Engineer: The target is a UspA domain protein: MGRIVVGVDGSDQSIKALRWAVRQAELTGDTVEAVNSWEYPATSWASMMPGLPEDFDPQAVATVALNEALEEALGAEGAARVEKVVVIGNAALTLVERSKGAELLVVGARGYSGFKATLLGSVSLHVTQHATCPVTVVHE

The starting design is an 82-residue minibinder: HERVLGAELYEVQFLDPKVDDGITYYILIVVSEDGNTVLIPFKETEELNKVLPKLRSGDIILVTFLYKDGEYSVRIRIVKKA

Backbone model:
């Protein structure tokens, strides 16, 4: 029983990657781990935020967002079968780290499409070069 | 004196408001040009309340990060509608 890791950022491409990974896992008897990583802005704002409430919890917000994306893509029962990992960090580096010991890493070819068109996004390019397990890039 | 810490372009994914007796704050979930998910927390302001209702998933926004007198804030301007 192996572990299939899939990067999910909520974009259409990542949802297609998620569905592909779940279908693959059903065929192989593997488990699926959906990984979402998030960051604060590039500026070092955390040390400058004295006015935010003590109960501010972006990890929890990101976790809810991941759960909602999985439920929309897979339905409640399908989403419940997927292991969910939400971490603070760079998406590409996080996925490379999670690929250690995994049977397969699955990513969409691109993330959100609102900026400029590219054949591969920076995340998919980086993981195909550096992951320590096979990588599947899911296109349209 | 207001200090601009930086300004970045993002694609809007989701805005998560939380109202806590007398205080409203937000976590804005966006995607950077590099494809990274970024969570931007901030308190409401009168200026933000004019733009936040107009935000839609897929909009391209410019977020300006500001610091003044020990207080962090942001300014948001819609650059391109989805």
């Amino acid at each position: 029983m192996g572990r299939i890791v899939v990067g999910v950022d909520g974009s259409d491409q990542s949802i297609k990657a998620l569905r592909w990974a779940v279908r693959q896992a059903e065929l192989t008897g593997d488990t699926v781990e959906a990984v979402n990583s998030w960051e604060y802005p590039a500026t070092s704002w955390a040390s400058m935020m004295p006015g935010l409430p003590e109960d501010f919890d972006p990890q929890a917000v990101a976790t809810v967002a991941l759960n909602e994306a999985l439920e929309e893509a897979l339905g409640a029962e399908g989403a419940a079968r997927v292991e969910k990992v939400v971490v603070i960090g760079n998406a590409a580096l996080t996925l490379v780290e999670r690929s250690k010991g995994a049977e397969l890493l699955v990513v969409g070819a691109r993330g959100y499409s609102g900026f400029k068109a590219t054949l591969l996004g920076s995340v998919s390019l980086h993981v195909t070069q550096h992951a320590t397990c096979p990588v599947t890039v899911v296109h349209e | 004196h207001e200090r601009v810490l930086g300004a970045e372009l993002y694609e809007v994914q989701f805005l998560d408001p939380k109202v806590d007796d007398g205080i409203t704050y937000y976590i804005l979930i966006v995607v950077s040009e590099d494809g990274n998910t970024v969570l931007i927390p901030f308190k409401e302001t009168e200026e933000l309340n004019k733009v936040l209702p107009k935000l839609r998933s897929g909009d391209i926004i410019l977020v300006t990060f500001l610091y003044k007198d020990g207080e962090y804030s942001v300014r948001i301007r819609i650059v391109k509608k989805a």

How does it sit on the target?

Analyst: All structures and binding changes here are computed predictions, not measurements. The binder's third strand pairs with the target, its T37 and L39 hydrogen bonding backbone to backbone with target E39 while resting against target W38. Binder P41 nestles among target Y40, L52 and F56, and binder I27 meets target F56, P58 and V61. Elsewhere, binder L9, E11, E33 and I60 gather around target F115.

Engineer: If E33Y/Y72M were adopted, would it be worth keeping?

Analyst: No, predicted binding declines sharply. In the starting design, binder loop residue E33 lies against target F115, and Y72, on the binder's fifth strand, meets target M48. The variant cannot be placed reliably on the target, so either the added ring at 33 or the lost ring at 72 could be responsible.

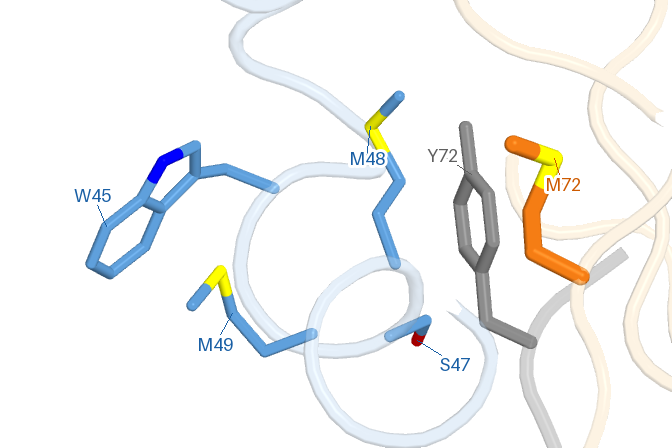
Binder edit Y72M, with the old side chain in gray, the new one in orange, and target W45, S47, M48 and M49 in blue. Dashes in these pictures mark polar contacts in a single prediction; the text goes by what most predictions agree on, which may be fewer bonds.

Engineer: Does E33G weaken or strengthen the binder's grip?

Analyst: It weakens the predicted grip. Glycine removes the side chain that touches target F115, and no dependable bound arrangement emerges. It also gives the backbone more freedom, so a looser binder loop may matter as much as that contact.

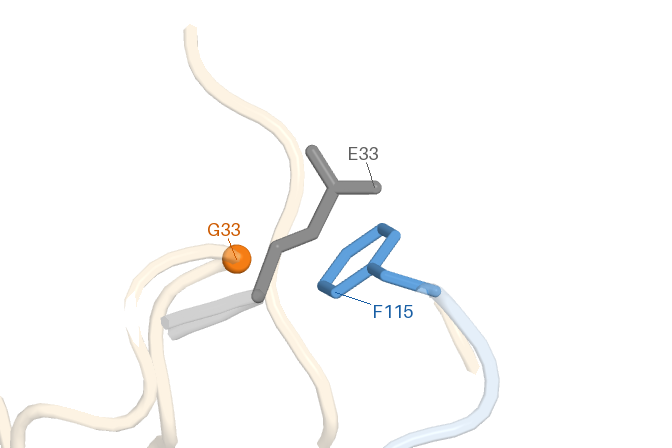
Binder edit E33G beside target F115.

Engineer: Might the L39I variant bind more poorly?

Analyst: No, binding is expected to be similar. Isoleucine keeps this third-strand position against target W38 and P58 and preserves the backbone pairing with target E39, although binder I60 loses touch with target G114. Either hydrophobic isomer seems to fit, and the starting design remains the running best.

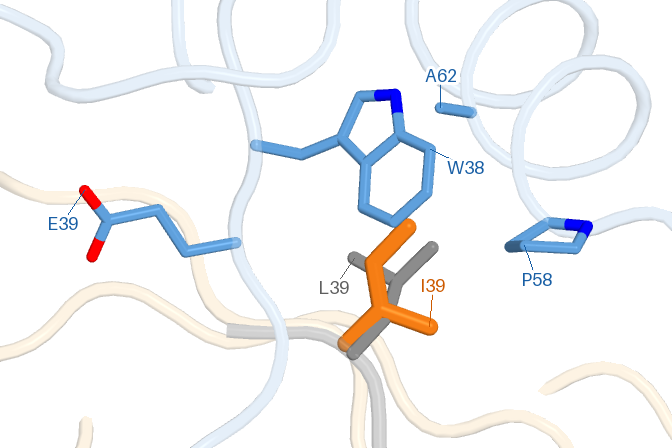
Binder edit L39I with target W38, E39, P58 and A62.

Engineer: Would T37I be worth adopting?

Analyst: No, computed binding declines. Binder T37 lies against target W38 in the paired stretch of strand, and the variant has no trustworthy placement. Isoleucine keeps threonine's branching but is larger and lacks its hydroxyl, which suggests that this spot prefers something small and polar.

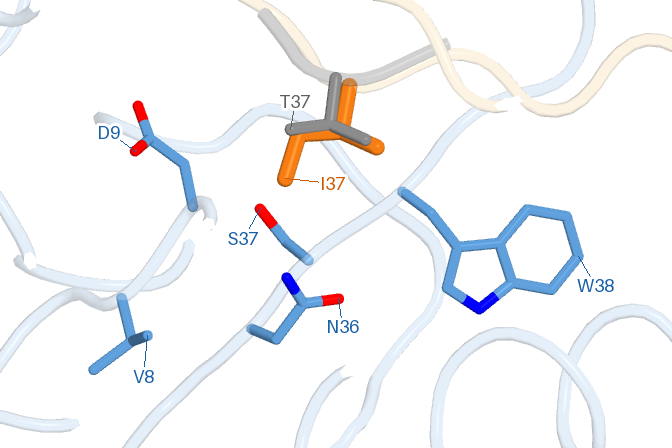
Binder edit T37I with target V8, D9, N36, S37 and W38.

Engineer: What does Q13L/Y25N/F65I do to the grip?

Analyst: It is predicted to weaken it. Binder Q13, on the first strand, hydrogen bonds to target Y112 and the backbone of target D9, which a leucine side chain cannot do. The rings of binder Y25 and F65 cover target P53 and P41, respectively. With all three replaced and the resulting complex uncertain, no single edit can be blamed.

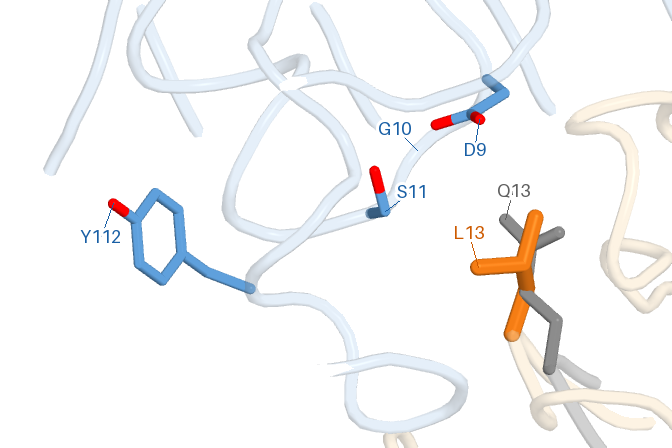
Binder edit Q13L with target D9, G10, S11 and Y112.

Engineer: Should we expect poorer binding from E8K/Q13L/P41M?

Analyst: Yes, much poorer binding is expected. Binder E8 has no lasting contact, Q13L again removes a hydrogen-bonding group, and P41M puts a long, flexible chain where a compact ring meets target Y40, L52 and F56. Disturbing that fit could be costly, but there is no reliable structure and the edit is not isolated.

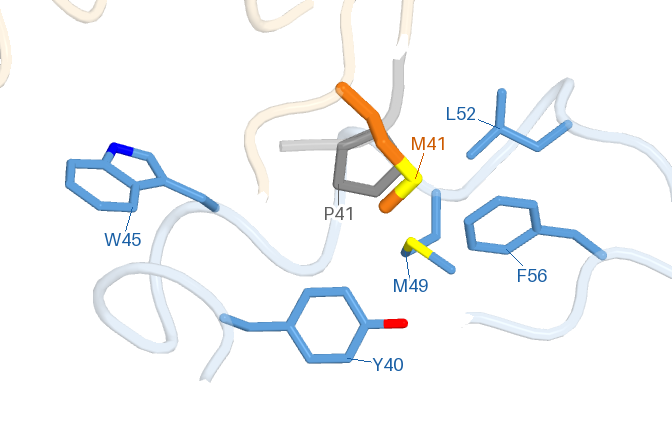
Binder edit P41M with target Y40, W45, M49, L52 and F56.

Engineer: Is E8W/Y72Q worth keeping for binding purposes?

Analyst: Not especially; predicted binding barely changes. Binder W8 reaches target A42, while Q72 trades tyrosine's contact with target M48 for target W45 and M49, hydrogen bonding to the latter's backbone. Binder L5 and F65 also meet target W45. This edge seems to accept different arrangements without rewarding them, and neither edit is kept.

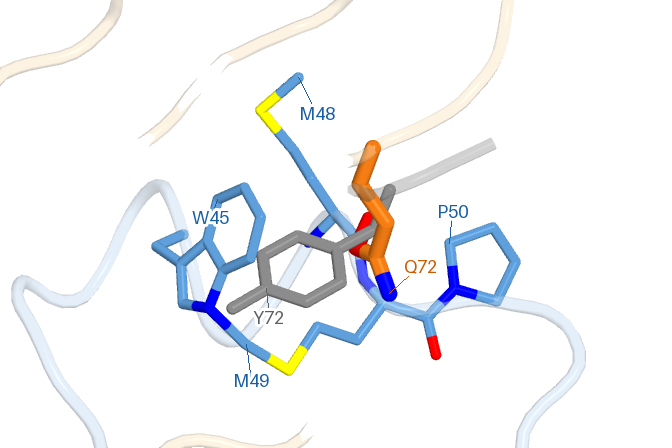
Binder edit Y72Q with target W45, M48, M49 and P50.

Engineer: Does I27V loosen or tighten the hold?

Analyst: Neither, the modelled hold is essentially unchanged. On the binder's second strand, valine still touches target F56 and V61 but no longer reaches P58. Binder I29 picks up target V61, and binder E11 leaves target F115. Isoleucine's extra carbon appears dispensable.

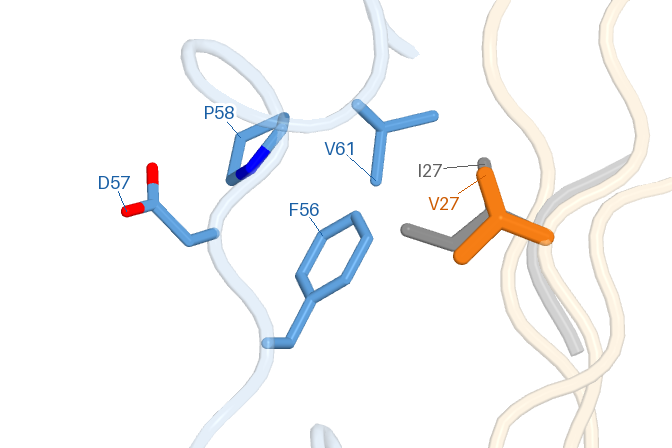
Binder edit I27V with target F56, D57, P58 and V61.

Engineer: Might V31I/Y67E bind less well?

Analyst: No, the prediction is for similar binding. Binder I31, on the second strand, adds target D9 to valine's contact with target Y112, while position 67 has no steady partner either way. Binder F14 gains target E68, and binder E33 gains a backbone hydrogen bond with target Y112. Losses may offset this, since binder E11 and Q13 stop packing against target F115 and Y112, respectively.

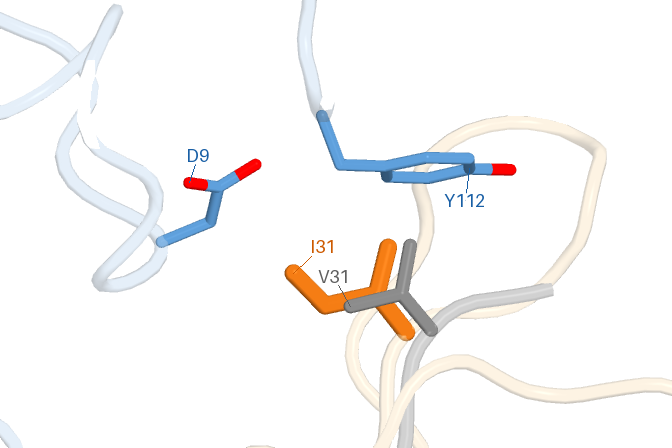
Binder edit V31I with target D9 and Y112.

Engineer: Would E33L/Y67V earn a place in the design?

Analyst: Not especially; computed binding hardly moves. Binder L33 lies against target Y112 instead of F115, and binder V67 only grazes target S47. Apparently, position 33 needs neither its charge nor its original partner in this design. The starting design is still the running best.

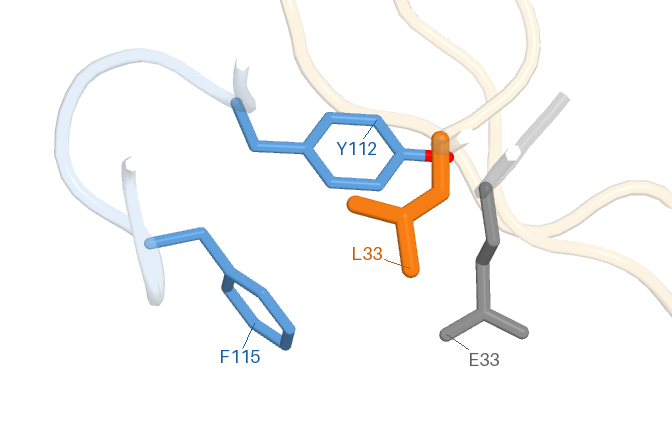
Binder edit E33L with target Y112 and F115.

Engineer: Is the grip weaker or stronger with E33M/I60W?

Analyst: Weaker, by prediction. Binder I60, on the fourth strand, sits against target G114 and F115, and binder E33 shares that phenylalanine. Tryptophan may be too bulky so near the target's backbone, but the variant's placement is uncertain and the methionine could contribute.

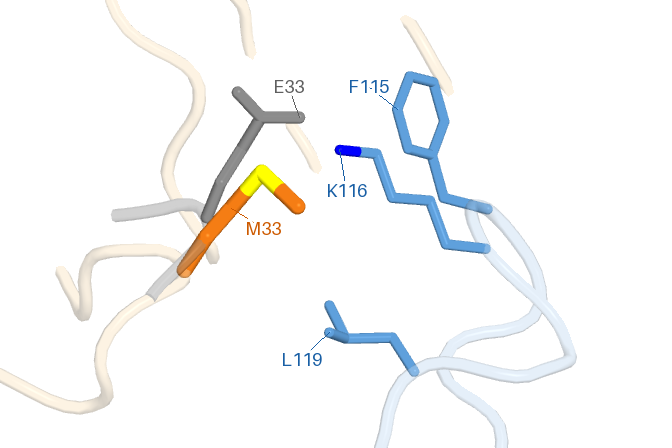
Binder edit E33M with target F115, K116 and L119.

Engineer: Is E8N/L39R/K43I likely to bind more poorly?

Analyst: Yes, far poorer binding is predicted, with no convincing bound arrangement. Binder E8 has no steady partner and K43 only brushes target G51, whereas binder L39 rests on target W38 and P58. A charge in that hydrophobic contact is the likeliest cause, although the three edits are not separated.

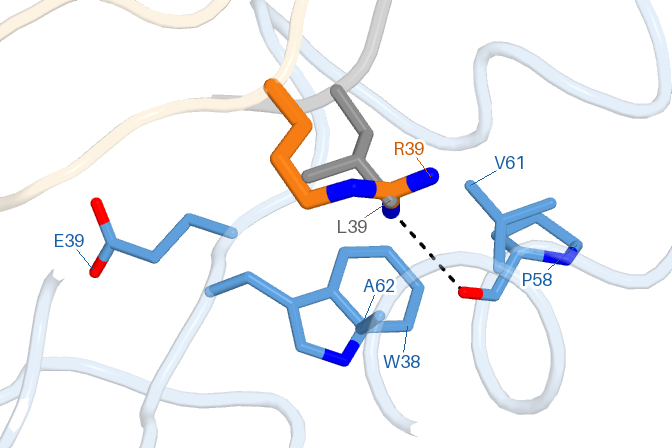
Binder edit L39R with target W38, E39, P58, V61 and A62.

Engineer: If L5Y/K43Q were adopted, would it help?

Analyst: No, modelled binding declines. Binder L5, on the first strand, and K43, on the third, make only glancing contact with target T43 and G51, respectively. The variant cannot be positioned with confidence, and these light contacts do not explain the decline.

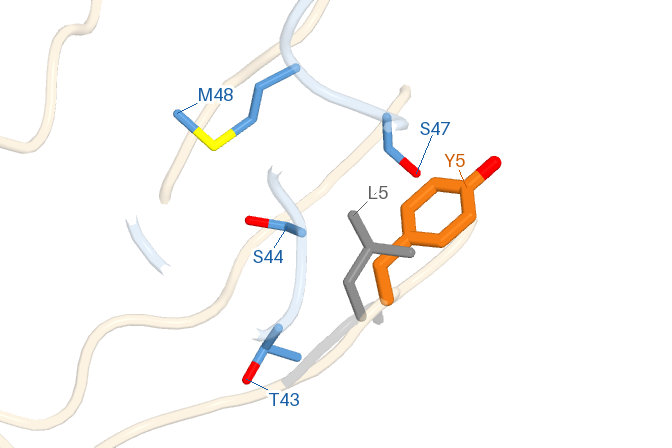
Binder edit L5Y with target T43, S44, S47 and M48.

Engineer: Which way does F65Q/E71S move the grip?

Analyst: Toward weaker predicted binding. Binder F65, on the fourth strand, covers target P41, while binder E71 has no stable contact. Aromatic rings stack well against proline, so losing this one is a plausible cause, though the paired edit and an uncertain structure leave that open.

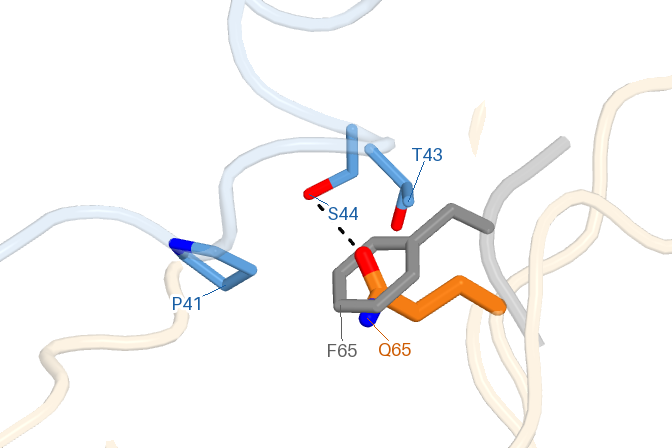
Binder edit F65Q with target P41, T43 and S44.

Engineer: Might P41R be expected to bind more poorly?

Analyst: Yes, a large loss is expected. Binder P41 fits among target Y40, L52 and F56, and the arginine variant has no reliable placement. This edit stands alone, so the loss belongs to it. The hydrophobic patch probably suits a compact ring better than a long chain, which also fits the design containing P41M. Proline may help shape the strand too.

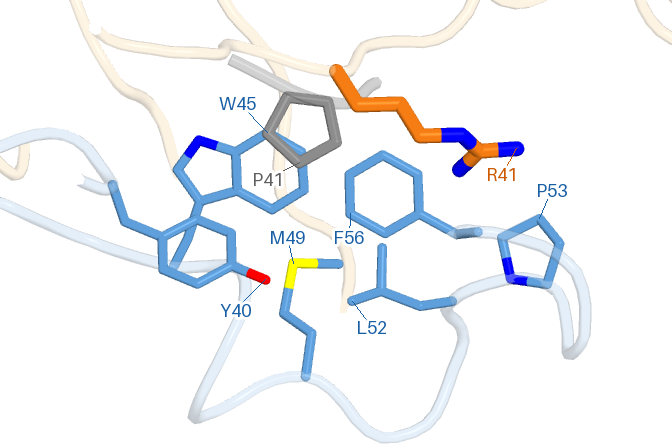
Binder edit P41R with target Y40, W45, M49, L52, P53 and F56.

Engineer: Would I27S be worth keeping?

Analyst: Yes, predicted binding improves greatly, and this design becomes the running best. Serine keeps the contact with target V61 and gives up target F56 and P58. Binder F14 now reaches target V61 as well. Binder Q13 loses its hydrogen bond to target D9 and its packing against target Y112, instead touching target G10 and bonding to the backbone of target S11.

A small polar side chain may let the binder's sheet settle differently against the target. Valine, still branched and hydrophobic, would then be too modest a change.

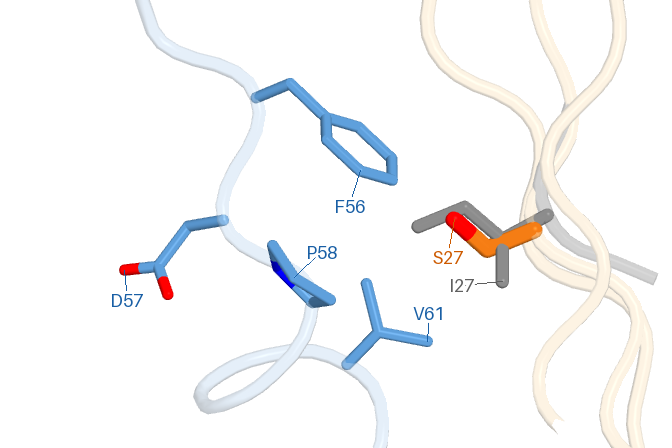
Binder edit I27S with target F56, D57, P58 and V61.

Engineer: On top of I27S, does V31I/S57K weaken or strengthen the grip?

Analyst: It strengthens the predicted grip, and both edits join the running best. Binder position 31 now touches target D9 as either valine or isoleucine. In a binder loop, S57 has no steady partner, whereas K57 hydrogen bonds to the backbone of target G10 and forms a salt bridge with target E72. The charges are complementary, but either edit could supply the gain.

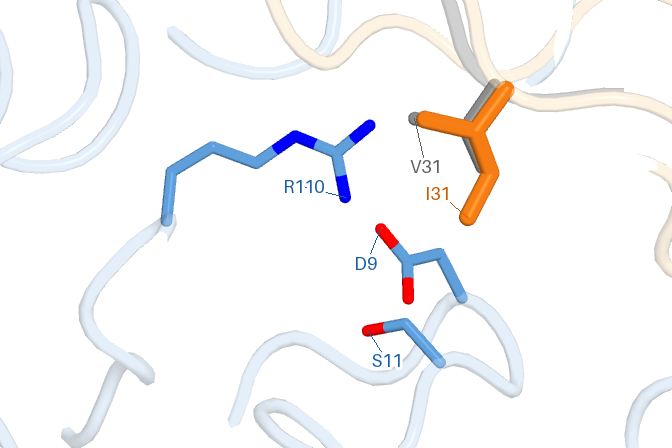
Binder edit V31I with target D9, S11 and R110.

Engineer: Might K57N then bind more poorly?

Analyst: No, similar binding is expected, even though asparagine loses the links to target G10 and E72. The lysine's contacts therefore do not seem to explain the preceding gain. Binder I31 may matter more alongside S27, but it is never tested alone. The running best keeps K57.

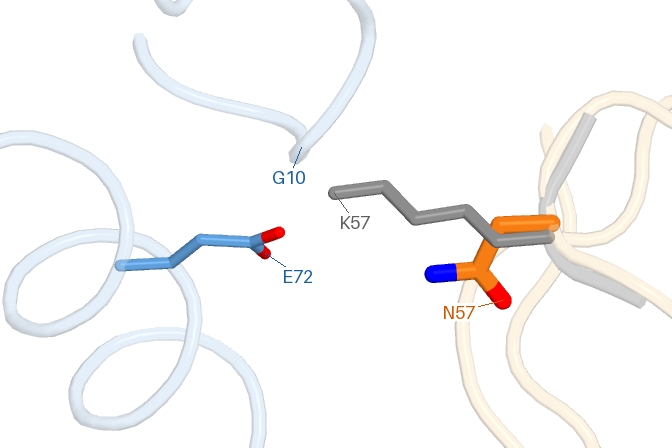
Binder edit K57N with target G10 and E72.

Engineer: If D16Q/Y67E/A82K were adopted, would it be worth keeping?

Analyst: Yes, computed binding improves, and all three are carried forward. Binder Q16 touches target V61 as the aspartate does, E67 still has no steady partner, and K82, at the binder's end, forms a new salt bridge with target D12. Removing a charge beside a valine and pairing a lysine with an acid could both help, but their shares are unknown.

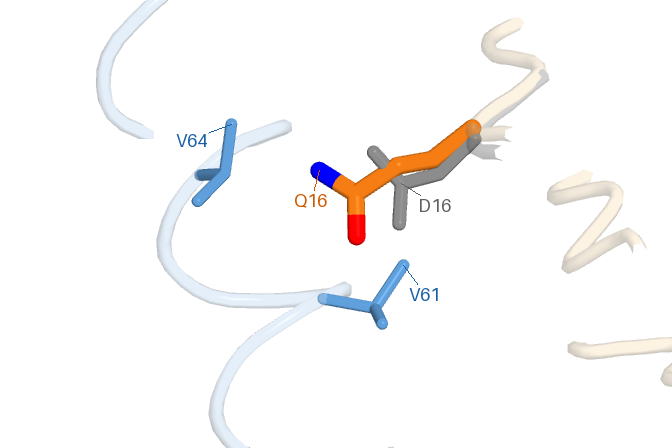
Binder edit D16Q with target V61 and V64.

Engineer: Which design ranks best overall?

Analyst: The one carrying D16Q/I27S/V31I/S57K/Y67E/A82K: HERVLGAELYEVQFLQPKVDDGITYYSLIVISEDGNTVLIPFKETEELNKVLPKLRKGDIILVTFLEKDGEYSVRIRIVKKK

It is predicted to bind far better than the starting design, and its interface is modelled with confidence.

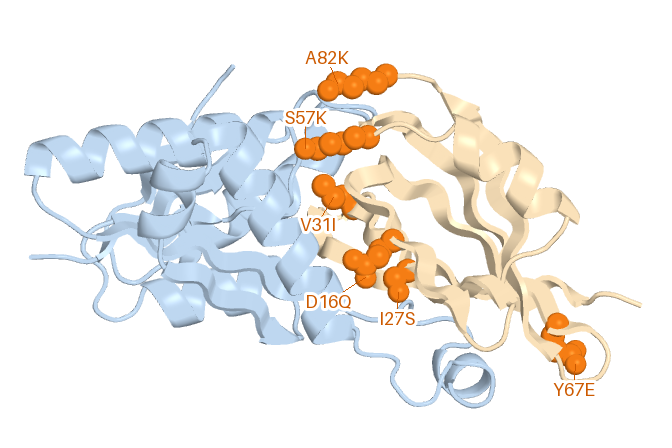
The whole final complex, with the target in pale blue, the binder in pale orange, and side chains that differ from the start as orange spheres.

Engineer: What does this target want from a binder?

Analyst: The predictions favor a strand paired with the backbone of target E39. Along it, they favor threonine at binder position 37, which hydrogen bonds to target N36 in the final design, leucine or isoleucine at 39 against target W38 and P58, and proline at 41 against target L52 and F56. The clearest gain comes from a small, polar serine at binder position 27, beside target V61.

Less certainly, because the edits come in groups, they favor keeping binder Q13 for hydrogen bonding, the rings of Y25 and F65 over target prolines, and binder I60 against target G114 and F115. The same caution applies to isoleucine at binder position 31, neutral glutamine at 16 and lysine at 82 near target D12. Binder position 57 accepts lysine or asparagine.

On the binder, the predictions argue against arginine at 41, isoleucine at 37 and glycine at 33, and probably against a charge at 39 or a bulky ring at 60. Extra contacts around the rim do not by themselves improve predicted binding.